Fitting a minibinder to a transglycosylase SLT domain

A surface that mixes tyrosine rings and methionines with lysine and arginine poses an awkward chemical problem. A binder has to cover the greasy parts while leaving each charged group either a partner or access to water. Here that surface belongs to a transglycosylase SLT domain protein from Alphaproteobacteria, and the binder is a helical protein of 93 residues.

Target sequence: MPAALIHKVIQRESGYNPAARNGPYYGLMQILPGTAHTMGYSGPARGLLDAGTNLTYGVKYLRGAWLLSHGNYDTAIMWYAKGYYYEARRRGMLDQVGMR

Starting binder: MLTELELVDRVRAFDRRHGLNYEQGIEAPVDGPGPEDARELARFVRVARRAGLSPEERRYVVERIREAAEHIDPRDKPAVRRAYFRLARELAR

Here is the predicted structure of the unmutated complex.
């Protein structure tokens, strides 16, 4: 997964502000706590304001969006923003995106 | 004609303006949504019907609710599944 994609998402979601809060969304990558939990996070929602923690689980989620996009940046950004659980399930890719 | 990313952004802006989180009920955990998620989605639908979504935003959200409903196991959570289909119909009116 290209580093440029990660940078585009961070810029789009928070403008590189690790303390960003917009409704239920947290931190650098504006991840929902439920999404972070699905990616393996077991801490409190406010822990997602830590830059390292946010990136750990946000990048895992973005990697799944990247796999579904077949190398298209705009498609990956769309899947990250929309959510892709049902699409991954429809494609039979839940294991590959880490959502079993 | 809006792209899917633009529709996502517009609905998120609607959520923020009204203190809502429709995606909580859509981006459910692996086991799917529960009764709490259905209540949050019902609140979203009531506000969306009163405050208004554009026709494109409405169609987009209706399809997202239907997609989520289709993935709720009817043997496990039949009442939640019925509520989701009902909410999609209500918003579509």
């Amino acid at each position: 997964m290209p580093a440029a994609l990660i940078h585009k998402v961070i810029q789009r979601e928070s403008g590189y502000n690790p303390a960003a809060r917009n409704g239920p969304y947290y931190g650098l990558m504006q991840i929902l706590p439920g999404t972070a939990h699905t990616m393996g996070y077991s801490g409190p929602a406010r822990g997602l304001l830590d830059a390292g923690t946010n990136l750990t689980y946000g990048v895992k989620y973005l990697r799944g969006a990247w796999l579904l996009s077949h190398g298209n940046y705009d498609t990956a950004i769309m899947w990250y923003a929309k959510g892709y659980y049902y699409e991954a399930r429809r494609r039979g890719m839940l294991d590959q995106v880490g959502m079993r | 004609m809006l792209t899917e990313l633009e529709l996502v952004d517009r609905v998120r802006a609607f959520d923020r303006r009204h203190g809502l989180n429709y995606e909580q009920g859509i981006e459910a955990p692996v086991d799917g949504p529960g009764p709490e998620d259905a209540r949050e989605l019902a609140r979203f639908v009531r506000v969306a019907r009163r405050a208004g979504l554009s026709p494109e935003e409405r169609r987009y959200v209706v399809e997202r609710i239907r997609e989520a409903a289709e993935h709720i196991d009817p043997r496990d959570k039949p009442a939640v599944r019925r509520a989701y289909f009902r909410l999609a119909r209500e918003l579509a009116r």

All structures and binding changes here come from computer prediction, not from lab measurement. Each candidate makes two substitutions in the baseline, the best binder so far, so their separate effects are uncertain.

The first candidate is Glu23Phe + Ile26Phe, in the binder's second helix. Glu23 hydrogen bonds to target Tyr25, and the backbone of Ile26 to target Tyr86. When you put both into the binder, predicted affinity rises sharply, and this becomes the baseline. Phe23 lies against target Lys82, while Phe26 rests on target Tyr86 and forms backbone hydrogen bonds with target Tyr84 and Tyr85. Binder Glu27 also gains contacts, including a hydrogen bond to target Thr35. The rings probably seat the helix better, outweighing the contacts that binder Arg12 loses.

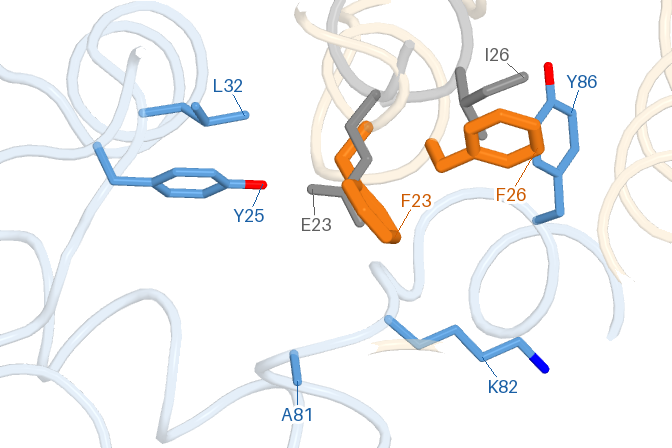
Glu23Phe + Ile26Phe near target Tyr25, Lys82 and Tyr86, with old side chains gray, new ones orange and target residues blue. Dashes in these pictures mark polar contacts in a single prediction; the discussion ignores those that don't recur across predictions.

Next is Val8Ala + Asp15Met, in the first helix. Val8 sits against target Ala81 and Lys82, and Asp15 grazes target Tyr25. With these substitutions, the binder is predicted to grip far worse. Ala8 keeps the same neighbors and Met15 reaches target Tyr25, but binder Phe23 loses target Lys82. Alanine may leave a space that valine fills.

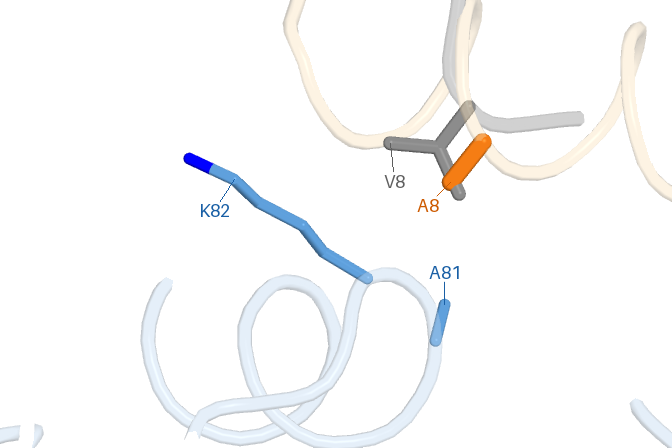
Val8Ala beside target Ala81 and Lys82.

Leu5Val + Phe23Trp changes a first-helix leucine touching target Arg12 and Met78, along with the ring on target Lys82. The modeled complex suggests much looser binding. Val5 trades target Arg12 for Ile77. Trp23 adds a hydrogen bond to the backbone of target Ala81, but binder Glu27 loses its contacts with target Gly83 and Tyr85. The larger ring may nudge the second helix out of place.

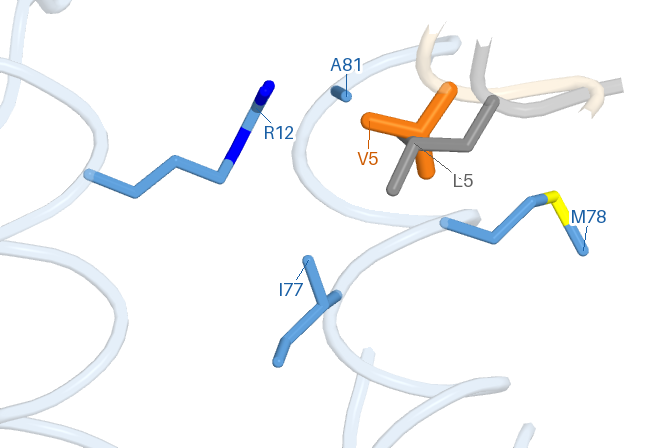
Leu5Val near target Arg12, Ile77 and Met78.

Phe23Tyr + Pro33Ala adds a hydroxyl to the ring on target Lys82 and replaces a loop proline resting on target Tyr86. The pair greatly weakens predicted affinity. Tyr23 still meets the lysine, but Ala33 has no stable contact, and binder Ala28 comes away from target Thr35 and Thr38. Losing proline's rigidity could unsettle the loop, though the hydroxyl may also cost something.

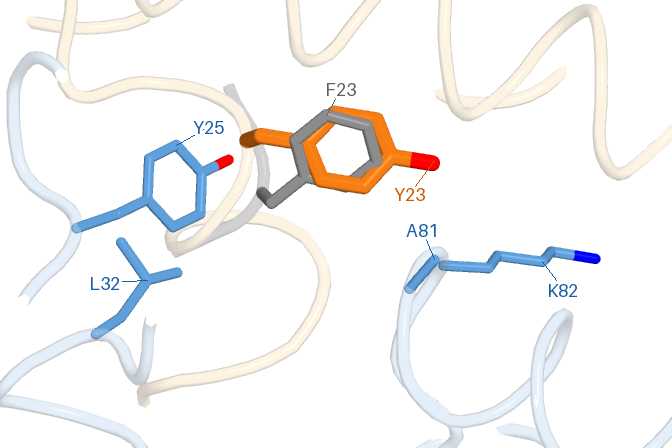
Phe23Tyr among target Tyr25, Leu32, Ala81 and Lys82.

In Leu5Gln + Gly32Trp, the outgoing leucine touches target Arg12 and Met78, and the loop glycine's backbone hydrogen bonds to target Tyr85. This variant is expected to be a far worse binder than the baseline. No reliable binding arrangement emerges, so there are no contacts to interpret. A polar amide at a greasy contact and a bulky ring in place of glycine are both plausible causes.

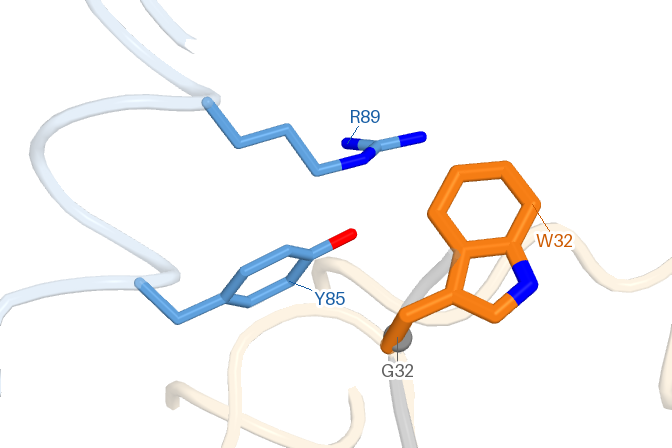
Gly32Trp near target Tyr85 and Arg89, with the variant overlaid on the baseline's pose.

Leu5Val + Ala28Thr shortens the leucine on target Arg12 and Met78 and enlarges a loop alanine nestled against target Thr35, Thr38 and Met99. Computed affinity decreases steeply. Val5 touches only target Met78, while Thr28 keeps both threonines and loses the methionine. Both candidates containing Val5 give up target Arg12, which hints that leucine's reach matters.

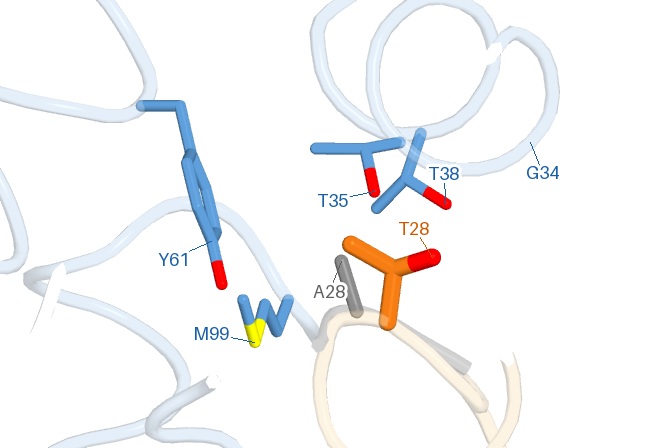
Ala28Thr near target Thr35, Thr38 and Met99.

Glu27Phe + Tyr60Phe comes next. Glu27 lies against target Leu32, Tyr61 and Gly83 and hydrogen bonds to target Thr35 and the Tyr85 backbone. Tyr60, in the fourth helix, only brushes target Lys82. When you make these substitutions, predicted affinity falls a long way. Phe27 contacts just target Lys82 and Gly83, Phe60 has no lasting contact, and binder Ala28 loses both target threonines. A ring cannot replace glutamate's side-chain hydrogen bond, which may anchor this stretch.

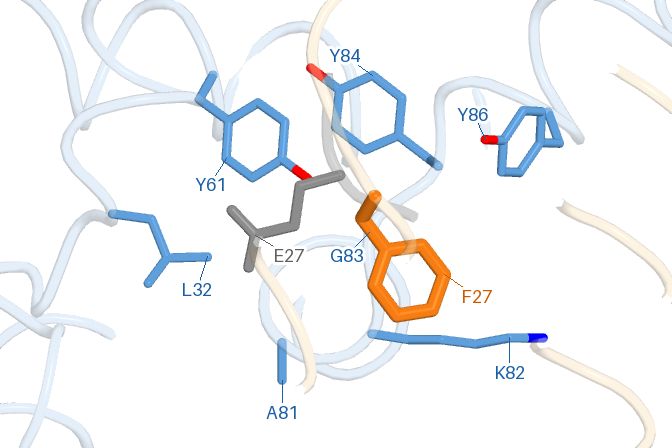
Glu27Phe among target Leu32, Tyr61, Lys82 and Gly83.

Asn21Tyr + Tyr60Met alters a loop residue on target Pro24 and the tyrosine skimming target Lys82. With this pair, the modeled grip is worse. Tyr21 stays on the proline, and Met60 finds no regular partner. Binder Arg64 and Glu67 gain contacts while binder His71 loses a backbone hydrogen bond, a mixed picture that does not explain the decline.

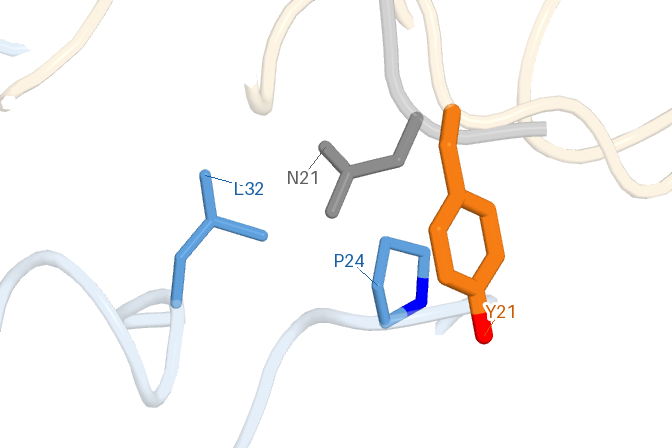
Asn21Tyr near target Pro24 and Leu32.

Glu4Asp + Phe23Leu changes two neighbors of target Lys82. Glu4, in the first helix, forms a salt bridge with it and lies against both it and target Met78, while Phe23 rests on the lysine. The model suggests that binding loosens considerably. Asp4 keeps the bridge and the methionine but no longer lies along the lysine, and Leu23 shifts to target Tyr25. Covering the lysine's hydrocarbon stem seems to matter alongside pairing its charge.

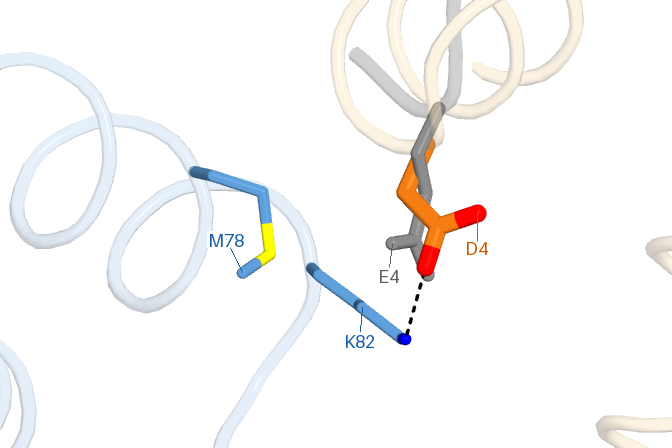
Glu4Asp beside target Met78 and Lys82.

Glu4Phe + Asp9Asn replaces two first-helix acids, which pair with target Lys82 and Arg12 respectively. This weakens predicted affinity severely, and the model cannot place the binder with confidence. Neither new side chain can form a salt bridge, so lost charge pairing is a reasonable guess.

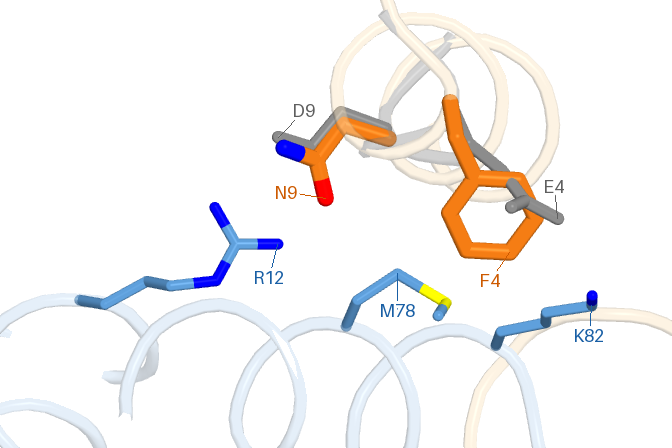
Glu4Phe + Asp9Asn near target Arg12, Met78 and Lys82, with the variant overlaid on the baseline's pose.

Arg16His + Glu27Leu swaps a first-helix arginine touching target Asn22 and the glutamate bonded to target Thr35. The variant is predicted to be a much worse binder. His16 keeps the asparagine, but Leu27 holds no consistent contact, and binder Ala28 again leaves target Thr35 and Thr38. Two different nonpolar replacements now coincide with that release, supporting an anchoring role for Glu27.

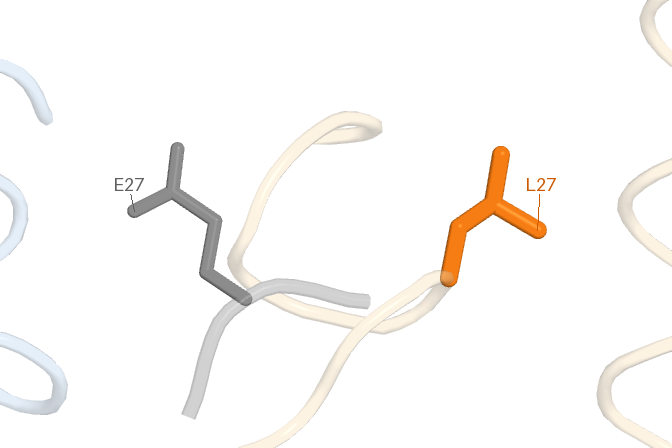
Glu27Leu, with the old binder overlaid on the new pose and no target residue near enough to draw.

Leu5Glu + Gly25Val changes the leucine on target Arg12 and Met78, plus a second-helix glycine at the edge of target Tyr86. Expected affinity decreases heavily, and no dependable pose is found. Glutamate might in principle pair with the arginine, but like glutamine it probably suits the methionine poorly. Valine, a weak helix former, could share the blame.

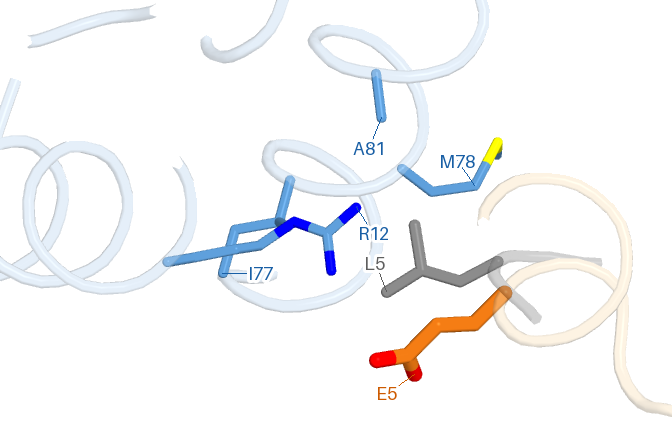
Leu5Glu near target Arg12, Ile77 and Met78, with the variant overlaid on the baseline's pose.

In His71Leu + Pro78Ala, the fourth-helix histidine rests on target Tyr86 and hydrogen bonds through its backbone to target Arg89. Pro78, in the fifth helix, has no stable target contact. When you put these in, predicted affinity rises, and the candidate becomes the baseline. Leu71 keeps the same contacts and Ala78 stays off the target, so the contacts do not account for the gain. Leucine may suit the tyrosine's face better, or alanine may steady its helix.

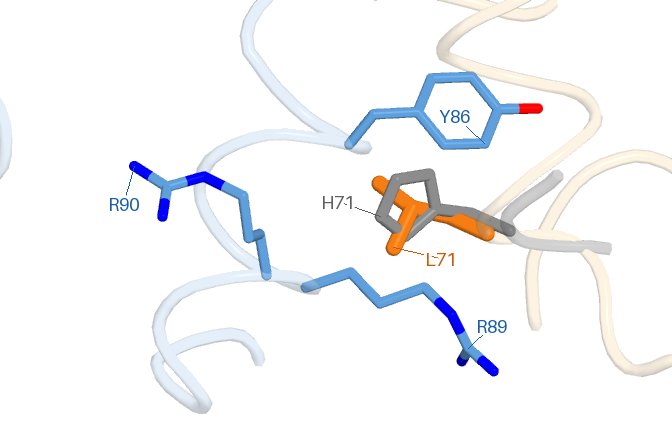
His71Leu near target Tyr86, Arg89 and Arg90.

Phe23Tyr + Asp73Ser revisits the ring on target Lys82 and changes a loop aspartate that grazes target Arg89. With both, the binder is modeled to grip far worse. Tyr23 remains on the lysine, Ser73 has no settled contact, and binder Arg12 and Arg16 actually gain partners. The contacts offer little explanation, but tyrosine has now fared badly with two different companions, casting suspicion on its hydroxyl.

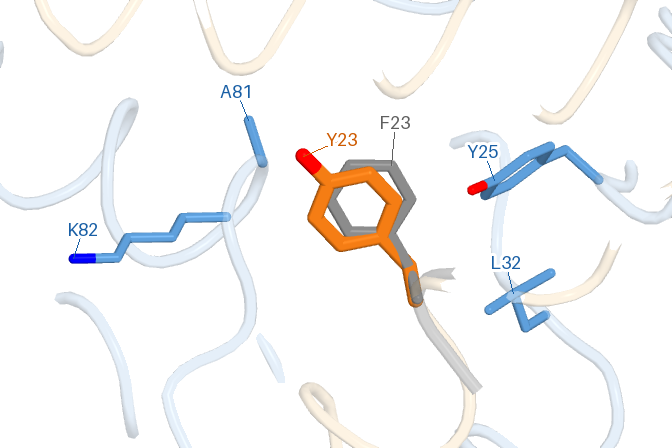
Phe23Tyr near target Tyr25, Ala81 and Lys82.

Arg17Glu + Gly25Arg changes a first-helix arginine with no regular target contact and the glycine bordering target Tyr86. The modeled complex suggests tighter binding, making this the baseline. Neither new side chain engages the target appreciably. Elsewhere, binder Arg12 regains target Ala81 and binder Gln24 meets target Leu32, though binder Glu27 and Ala28 each lose a contact. The benefit may be indirect, perhaps because arginine supports a helix better than glycine or valine does.

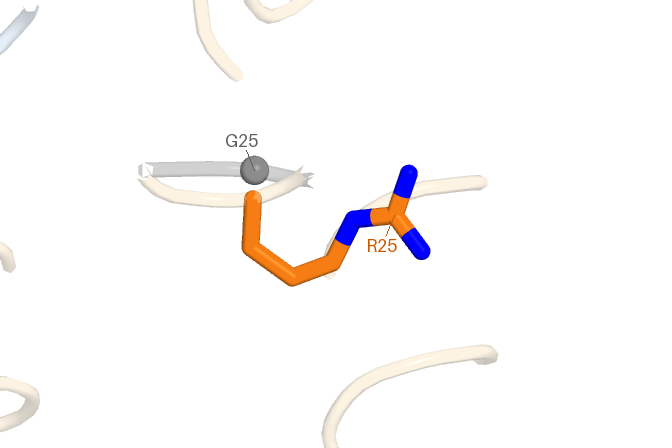
Gly25Arg, with no target residue near enough to draw.

Glu4Leu + Leu71Ile replaces the acid that bridges to target Lys82 and touches Met78, along with the leucine now contacting target Tyr86, Arg89 and Arg90. Predicted affinity weakens greatly. Leu4 hardly reaches the methionine and loses the lysine. Ile71 touches target Tyr86 and Arg89 but gives up Arg90 and the backbone hydrogen bond. The missing salt bridge is a likely cause, and isoleucine's branching may add to it.

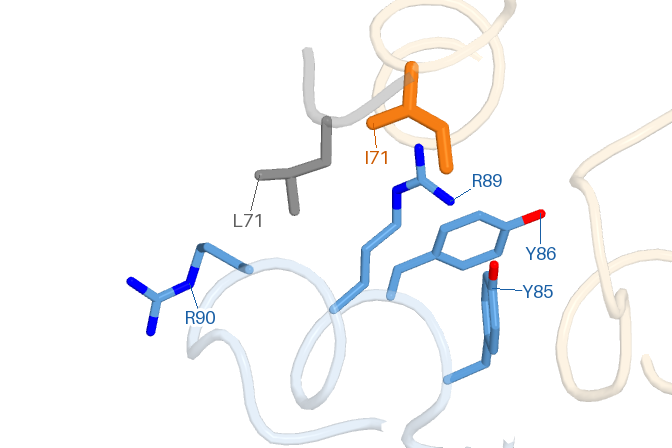
Leu71Ile among target Tyr85, Tyr86, Arg89 and Arg90.

The best design overall carries Glu23Phe + Ile26Phe, His71Leu + Pro78Ala and Arg17Glu + Gly25Arg. Its interface is modeled with confidence, and it is predicted to bind far better than the starting binder.

Final binder: MLTELELVDRVRAFDREHGLNYFQRFEAPVDGPGPEDARELARFVRVARRAGLSPEERRYVVERIREAAELIDPRDKAAVRRAYFRLARELAR

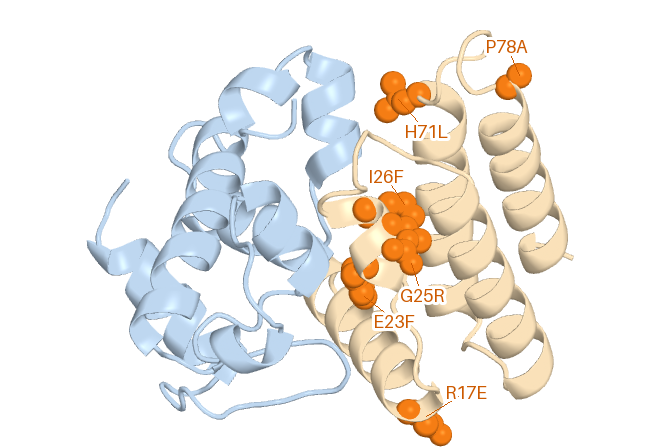
The whole final complex, with the target pale blue, the binder pale orange and side chains that differ from the start as orange spheres.

Along the binder's first helix, the predictions favor acids facing the target's positive charges, Glu4 for Lys82 and Asp9 for Arg12, with nonpolar Leu5 and Val8 between them. In the second helix, they favor Phe23 on target Lys82, Phe26 on target Tyr86, and Glu27 hydrogen bonded to target Thr35. Beyond that, they favor a small Ala28 against the target's threonines, the loop's Gly32 and Pro33 left intact, and Leu71 on target Tyr86. Glu17, Arg25 and Ala78 accompany gains with little or no direct contact.

With the caution that every substitution came with a companion, the predictions argue against shortening or neutralizing the binder's Glu4, making position 5 smaller or polar, trading Phe23 for tyrosine, tryptophan or leucine, and making position 27 nonpolar. This target appears to want its tyrosines and lysine stem closely covered, with the salt bridges and hydrogen bonds around them preserved.